Mutating a minibinder against a DUF1842 protein

The target is a DUF1842 domain-containing protein from unclassified Planctomycetota.

Target sequence: MEIEAFLLCDAATEQQGKLNILGAFDNIWAKQLPAKHPQCSIAARIRFETIEQGDHSVRIQIIDEDGHNIAPKLEGQIAFRPGPNLGSSAANLILNIHGLEFKKYGRYQIDLAVDSQIQASLPLRVSEVPTKPGM

Starting binder sequence: MTFFYKFLYTDKDGNELILELQVSLPEDSSTPTFNLEDVDKGGKIESIVEVEVTKDGKTEVVKKKEVKTKKKN

Predicted complex (target, then binder):
């Protein structure tokens, strides 16, 4: 099993096995807290080999520096069956999040776990907008 | 094959978070299961929509609209 893509972005779409990822980012600038981010997307492509066919668990979570979840965890089970050809196939996941709230400036982490093991992580920083750098 | 899910999360202060999930799997895949878990927030989770889209461009509704609530004790 391999993670071929895992990105936080402004938007993502999928058509016929193709991922379109728009505006991948790792920082949010906020003037004040709490900061509510209107919309973002998490896109993933997970490659399974034919010998890995069967049930797989998937989890996406967003945690602060202290390890606390800032949103509910997404949890699921896929019954993966590779196509009849050459050894592997991919699952594409797009999670659109509307109204994600940040209560603190600092570092956050987005984790993708497959079969109860974290396989990829994304950094995210929520940064205070600099005040009056010059007058 | 493409599967679609929509969840509404309302925290204890009444703030709303909407999550929409699209899962694309190889043809003839079984319908995956997805849920939200609120481990630490004491909020309310509602599963609003699940829709299946077939490969030939025909859209089939696999599941009716459901309201699903999970609350951490």
């Amino acid at each position: 099993m391999e993670i071929e893509a895992f990105l936080l972005c402004d938007a993502a779409t999928e058509q016929q096995g193709k991922l379109n990822i728009l505006g991948a980012f790792d920082n949010i600038w906020a003037k004040q807290l709490p900061a509510k981010h209107p919309q973002c997307s998490i896109a993933a492509r997970i490659r399974f080999e034919t010998i890995e066919q069967g049930d797989h668990s998937v989890r996406i979570q967003i945690i602060d520096e202290d390890g606390h979840n800032i949103a509910p965890k997404l949890e699921g089970q896929i019954a993966f069956r590779p196509g009849p050809n050459l050894g592997s196939s991919a699952a594409n996941l797009i999670l659109n999040i509307h109204g994600l709230e940040f209560k603190k400036y600092g570092r956050y982490q987005i984790d993708l776990a497959v079969d109860s093991q974290i396989q990829a992580s994304l950094p995210l920083r929520v940064s205070e907008v600099p005040t009056k750098p010059g007058m | 094959m493409t599967f679609f899910y929509k969840f509404l999360y309302t925290d204890k202060d009444g703030n709303e978070l909407i999550l929409e999930l699209q899962v694309s799997l190889p043809e003839d895949s079984s319908t995956p299961t997805f849920n939200l878990e609120d481990v630490d927030k004491g909020g309310k989770i509602e599963s609003i929509v699940e829709v299946e889209v077939t490969k030939d461009g025909k859209t089939e509704v696999v599941k009716k609209k459901e309201v699903k609530t999970k609350k951490k004790n």

All structures and binding effects here are computed rather than measured, so they may be mistaken.

Step 1. Problem: Is the binder with Ser24 to Thr and Asp28 to Asn predicted to be better than the starting design, our baseline? Solution: No, it is predicted to be comparable, so the baseline stays. On the binder's second strand, Thr24 keeps serine's hydroxyl, its hydrogen bond to the target's Glu14 and its backbone pairing with Asn92. Asn28, in a loop, only grazes the target.

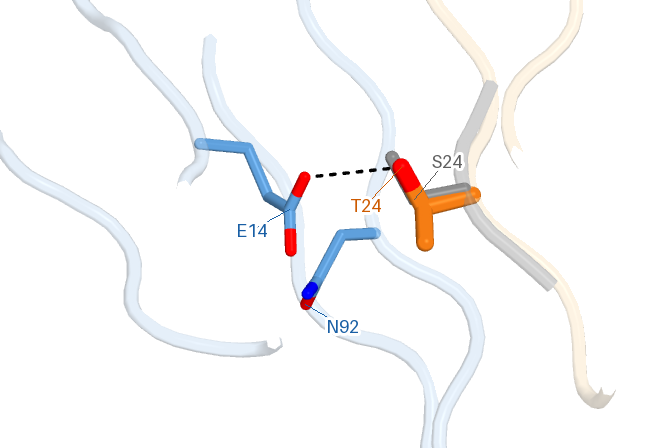
Ser24 to Thr beside the target's Glu14 and Asn92, with the old side chain gray, the new one orange and target residues blue. Throughout, dashed lines are the polar contacts of just the one model drawn; the text follows the consensus of the predictions, so the two can differ.

Step 2. Problem: With Leu21 to Ser, Phe34 to Trp and Leu36 to Lys, is the binder expected to bind more tightly than the baseline? Solution: No, predicted binding is weaker, and the mutations are dropped. All three original side chains pack against the target's Leu74. Polar Ser21 and Lys36 hardly reach the target, while Trp34 keeps Leu74 but loses Ile78 and Leu93. Thinning this hydrophobic cluster is the likely cost, though no single mutation can be blamed.

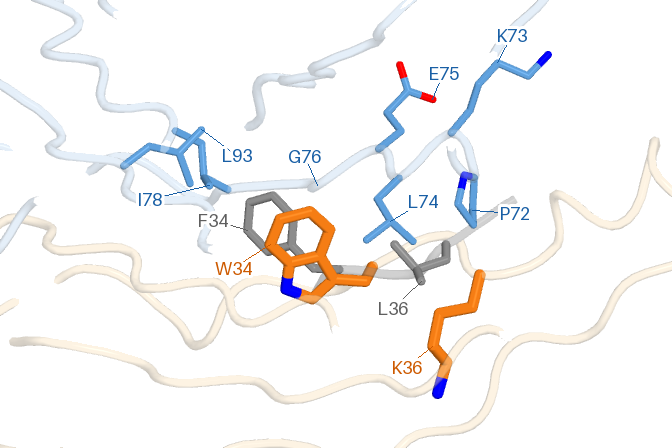
Phe34 to Trp and Leu36 to Lys, with the target's Pro72 through Gly76, Ile78 and Leu93.

Step 3. Problem: After Tyr9 to Phe, Glu20 to Gln and Asp38 to Ile, is the binder modelled to bind more or less avidly? Solution: Less avidly, by the prediction, so the baseline stands. Gln20 keeps its backbone pairing with the target's Asn96 but loses the hydrogen bond to His98. Phe9 still rests on the target's Pro72, and Ile38 gains packing there and on Leu74. The binder's Leu17, however, loses its hold on the target's Ile97, Gly99 and Leu100. Which change matters most is unclear.

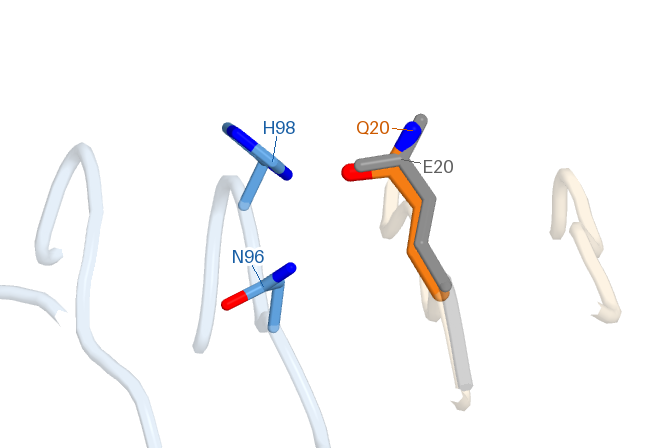
Glu20 to Gln, with the target's Asn96 and His98.

Step 4. Problem: Is the variant with Glu20 to Met and Glu37 to Lys predicted to be the better binder? Solution: No, it is predicted to be comparable and is set aside. Met20 trades the hydrogen bond to the target's His98 for packing on Asn96. Lys37, on the third strand, removes a negative charge from beside the target's Glu75. Either both changes matter little or their effects cancel.

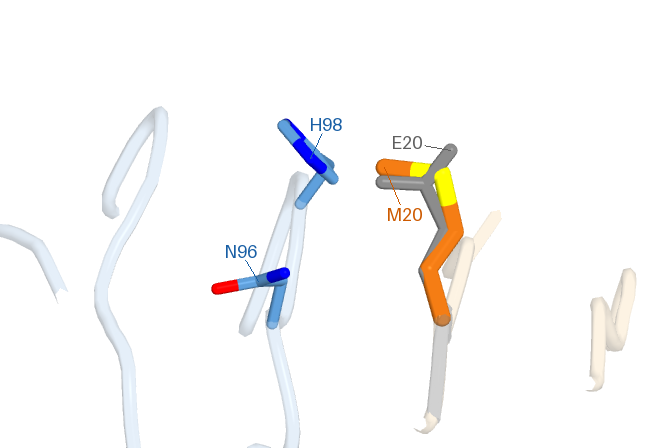
Glu20 to Met, with the target's Asn96 and His98.

Step 5. Problem: Do Ser24 to Thr, Val39 to Pro and Glu50 to Ser tighten predicted binding? Solution: No, computed binding is essentially unchanged, and none is kept. Thr24 again reproduces serine's contacts. Loop position 39 moves from the target's Lys73 to Asn69, and position 50, on the fourth strand, has no lasting contact either way.

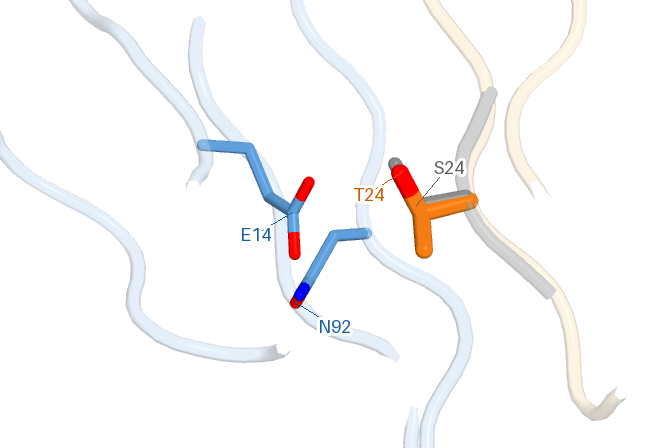
Ser24 to Thr, with the target's Glu14 and Asn92.

Step 6. Problem: After Leu17 to Ala, Leu36 to Asp and Lys41 to Glu, should we expect more or less avid binding? Solution: Less avid, says the prediction, so all three are discarded. Ala17 is too short to cover the target's Ile97, Gly99 and Leu100 as leucine does. Asp36 puts a charge by the target's nonpolar Pro72 and Leu74, and the binder's Leu21 and Phe34 also slip off Leu74. Glu41 loses lysine's hydrogen bond to the target's Asn69 backbone. Together these losses probably outweigh a new salt bridge from the binder's Asp11 to the target's Lys103.

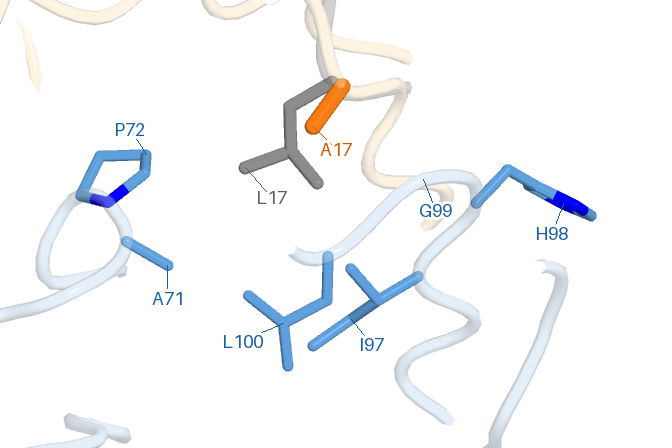
Leu17 to Ala, with the target's Ala71, Pro72 and Ile97 through Leu100.

Step 7. Problem: Is the binder with Ser24 to Thr and Lys64 to Glu predicted to be better? Solution: No, the prediction is comparable, and the baseline remains. Thr24 holds the same contacts with the target's Glu14 and Asn92. The charge reversal at position 64 sits on the fifth strand, with no steady contact to disturb.

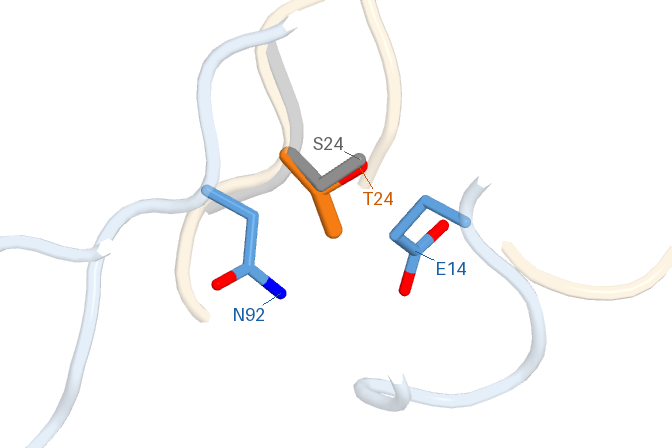
Ser24 to Thr next to the target's Glu14 and Asn92.

Step 8. Problem: With Leu19 to Arg, Ser24 to Lys and Phe34 to Arg, is binding expected to be tighter? Solution: No, predicted binding is far weaker, and the variant is dropped. It has no reliable bound arrangement, so its contacts cannot be read. In the baseline, Leu19 packs on the target's Leu95, Ser24 bonds to Glu14, and Phe34 lies against Leu74, Ile78 and Leu93. Forcing charged arginines into those greasy sites is a plausible cause.

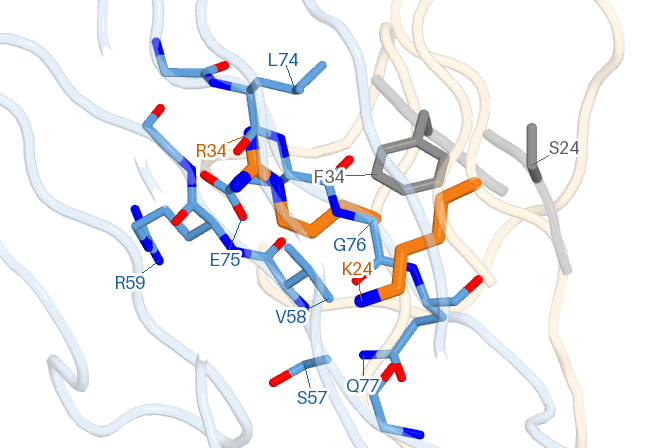
Phe34 to Arg and Ser24 to Lys, overlaid on the baseline's pose, with the target's His56 through Ile60 and Lys73 through Gln77.

Step 9. Problem: After Glu16 to Asp, Glu20 to Lys and Leu36 to Trp, does the modelled binder hold on more or less avidly? Solution: Less avidly, in the prediction, so nothing carries forward. Position 16 remains marginal, and Lys20 loses the hydrogen bond to the target's His98. Trp36 leaves the target's Leu74 for Lys73, while the binder's Phe34 loses the target's Glu75 and Leu93. Tryptophan is hydrophobic, but may be too bulky to fit as leucine does.

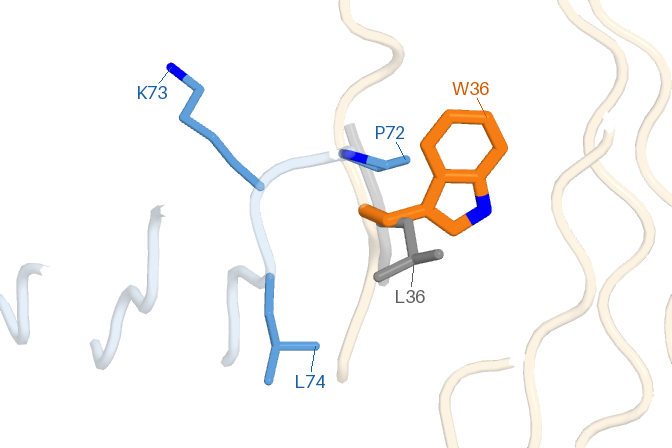
Leu36 to Trp, with the target's Pro72, Lys73 and Leu74.

Step 10. Problem: Is the variant with Ile18 to Leu, Glu20 to Tyr and Ser30 to Val predicted to bind better? Solution: No, it is predicted to be comparable and is not adopted. Leu18 and Tyr20 lose their side-chain contacts with the target's His98 but keep their backbone bonds to His98 and Asn96. Loop position 30 only brushes the target in either form. With step 4, this suggests that Glu20's side-chain hydrogen bond is dispensable.

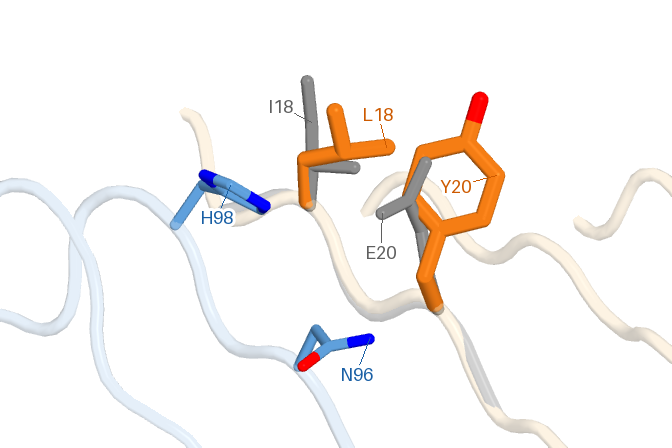
Glu20 to Tyr and Ile18 to Leu, with the target's Asn96 and His98.

Step 11. Problem: Do Asn35 to Asp, Thr54 to Asp and Lys55 to Asp make predicted binding tighter? Solution: No, it is essentially unchanged, as is the baseline. Position 35 meets the target's Glu75 through backbone hydrogen bonding, which aspartate supplies equally well. Positions 54 and 55, on the fourth strand, make no steady contact.

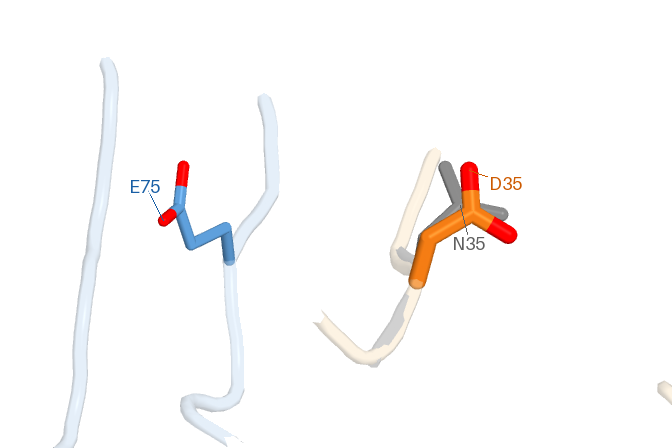
Asn35 to Asp, with the target's Glu75.

Step 12. Problem: After Phe34 to Leu, Leu36 to Arg and Glu37 to Lys, is more or less avid binding expected? Solution: Less avid binding is predicted, and the mutations are left behind. Leu34 only skims the target's Glu75 and Gly76, Arg36 has no stable contact, and Lys37 loses the backbone pairing with the target's Lys73. The third strand appears to be peeling away. Since Lys37 is tolerated in step 4, positions 34 and 36 are the likelier causes.

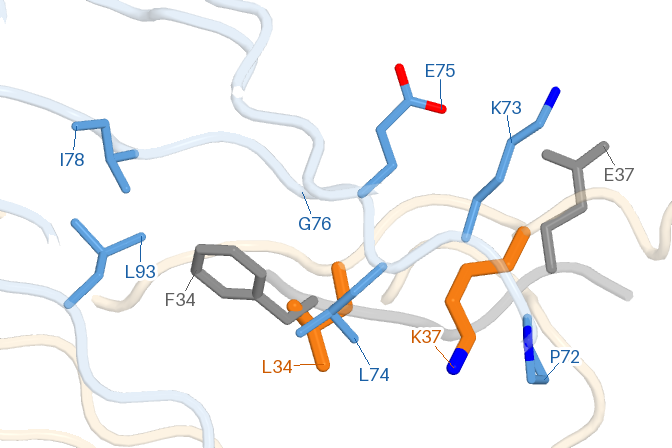
Phe34 to Leu and Glu37 to Lys, with the target's Pro72 through Gly76, Ile78 and Leu93.

Step 13. Problem: Is the binder with Leu19 to Ile and Thr33 to Val predicted to be better? Solution: No, it is predicted to be comparable, so we keep the baseline. Ile19 still packs on the target's Leu95, and Val33 still pairs with the backbone of Gln77. Both are conservative swaps to branched side chains that suit strands.

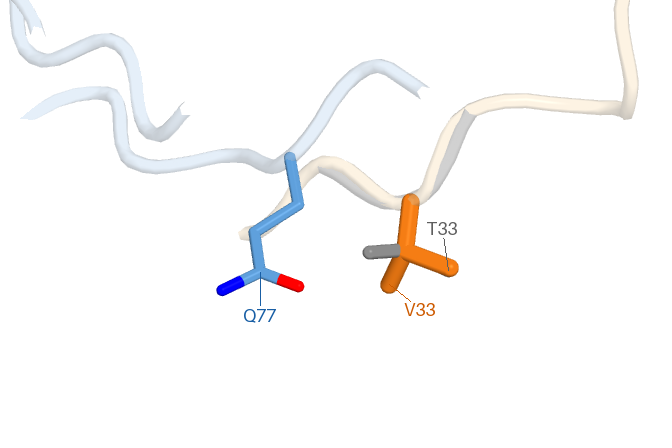
Thr33 to Val, with the target's Gln77.

Step 14. Problem: With Thr33 to Glu, Asn35 to Asp and Glu37 to Tyr, is the binder expected to bind more tightly? Solution: Yes, it is predicted to bind more tightly and becomes the baseline, with all three mutations. They keep their backbone bonds to the target's Gln77, Glu75 and Lys73, respectively. Tyr37 removes the like charge near Glu75 and packs on both it and Lys73. The binder's Phe7 and Leu19 also gain the target's Leu74 and Ile97, though Leu17 loses some packing. Charge relief brings no gain in step 4, so the aromatic ring may be what helps, but no variant isolates it.

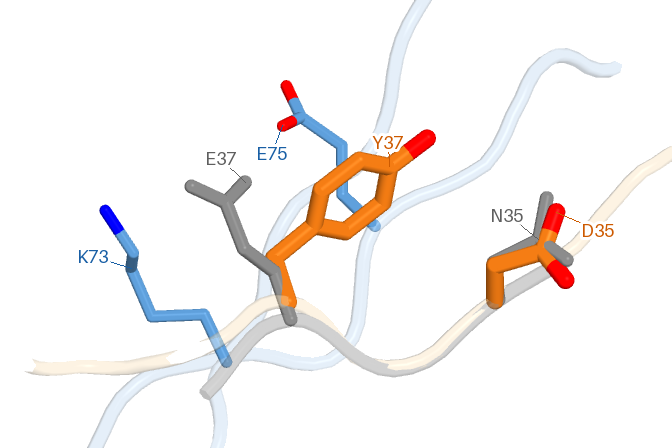
Glu37 to Tyr and Asn35 to Asp, with the target's Lys73 and Glu75.

Step 15. Problem: After Thr2 to Ile and Pro32 to Ala, is the binder modelled to bind more or less avidly? Solution: More avidly, by the prediction, and both mutations join the baseline. Their own contacts do not explain it: Ile2 only grazes the target's Glu14, and Ala32 gives up proline's packing on Ile78. The gain appears in the loop before the third strand, where the binder's Glu27 now packs on the target's Phe80, Arg81 and Pro82. Removing a rigid proline may let that loop settle, although the two mutations are not tested apart.

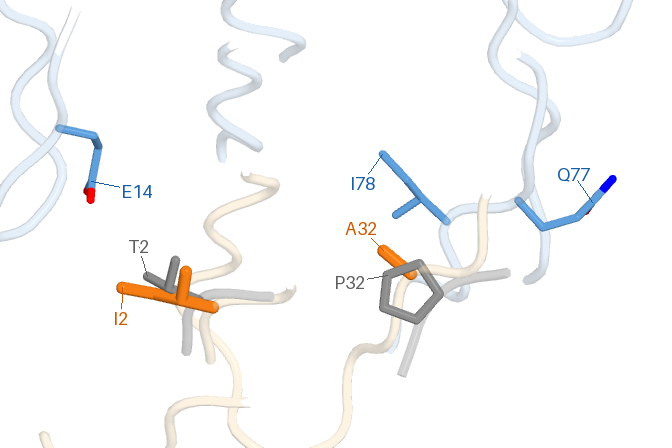
Pro32 to Ala and Thr2 to Ile, with the target's Glu14, Gln77 and Ile78.

Step 16. Problem: Is the variant with Ser24 to Thr, Ser30 to Pro and Val62 to Leu predicted to be the better binder? Solution: No, it is predicted to be far worse and is discarded. Thr24 keeps its usual contacts, and position 62 stays off the interface. In this baseline, unlike at step 10, Ser30 hydrogen bonds to the backbone of the target's Ala79 and Arg81. Proline, with neither a hydroxyl nor a backbone NH, only packs there, and the binder's Glu27 loses its packing too. Pro30 is therefore the main suspect.

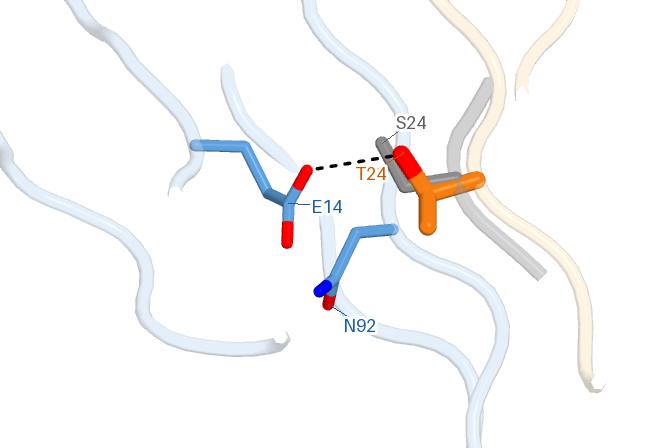
Ser24 to Thr alongside the target's Glu14 and Asn92.

Step 17. Problem: Do Ser30 to Tyr, Thr31 to Trp and Tyr37 to Glu tighten predicted binding? Solution: No, computed binding is much weaker, and the baseline holds. Tyr30 replaces serine's hydrogen bonds with packing, Trp31 adds bulk against the target's Ala79, and the binder's Glu27 leaves the target's Phe80 and Arg81. Glu37 forms a salt bridge with the target's Lys73 but restores the like charge beside Glu75. Both a crowded loop and the loss of Tyr37 could contribute.

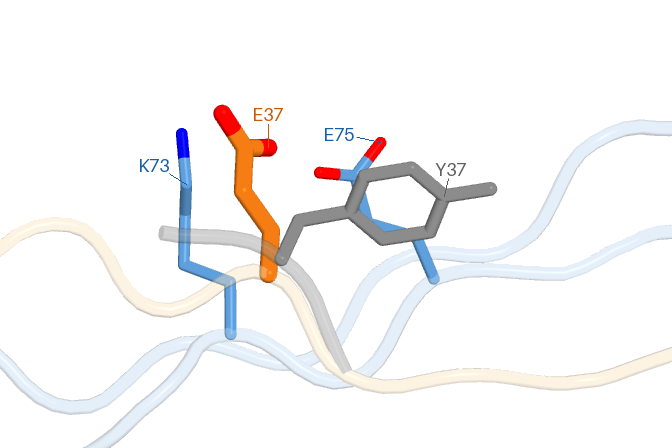
Tyr37 to Glu, with the target's Lys73 and Glu75.

Step 18. Problem: After Ser24 to Gln, Glu33 to Leu and Phe34 to Val, should we expect more or less avid binding? Solution: Far less avid binding is predicted, so none is kept. Gln24 shifts its side-chain hydrogen bond from the target's Glu14 to Asn92, and Leu33 loses the backbone pairing with Gln77. Val34 no longer reaches the target's Val58, Leu74 and Ile78, and the binder's Glu27 again slips. Losing the phenylalanine ring probably loosens the strand and its loop.

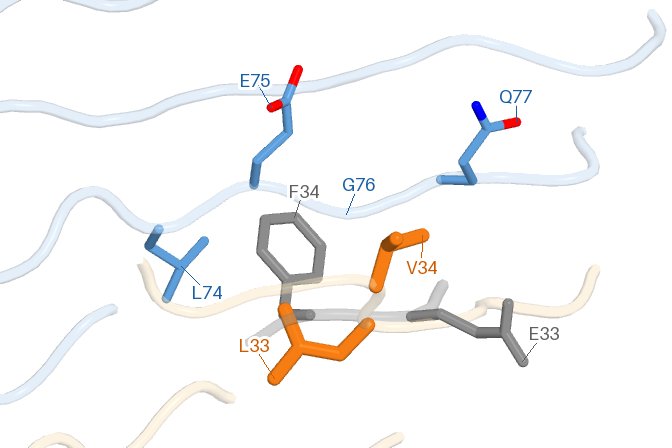
Phe34 to Val and Glu33 to Leu, with the baseline overlaid on the new pose and the target's Leu74 through Gln77.

The best design is the one from step 15, predicted to bind better than the start. It carries Thr2 to Ile, Pro32 to Ala, Thr33 to Glu, Asn35 to Asp and Glu37 to Tyr.

Final binder sequence: MIFFYKFLYTDKDGNELILELQVSLPEDSSTAEFDLYDVDKGGKIESIVEVEVTKDGKTEVVKKKEVKTKKKN

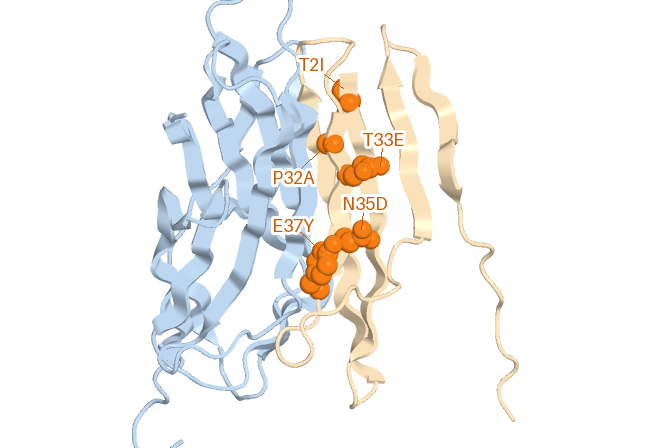
The whole final complex, with the target pale blue, the binder pale orange and the side chains changed from the start as orange spheres.

What does this target want? The predictions favor two binder strands pairing with its backbone, one along Asn92 to His98 and the other along Lys73 to Ala79. Binder positions 18, 20, 33 and 35 seem to work mainly through those bonds and accept some side-chain variety. Nonpolar residues at 17, 19, 21, 23 and 25, with Phe34 and Leu36, cover the target's hydrophobic surface around Leu74, Ile78, Leu93, Leu95 and Leu100. Every variant replacing Phe34 or Leu36 is predicted to be worse, though always alongside other mutations.

Around that core, the predictions favor a small hydroxyl side chain at binder position 24, facing the target's Glu14, and Tyr37 next to the target's Lys73 and Glu75. They also favor the loop arrangement seen with Ala32, in which the binder's Ser30 and Glu27 engage the target's Ala79 through Pro82. They argue against charges in the hydrophobic core, shrinking or enlarging Phe34 and Leu36, and proline or bulky aromatics at positions 30 and 31.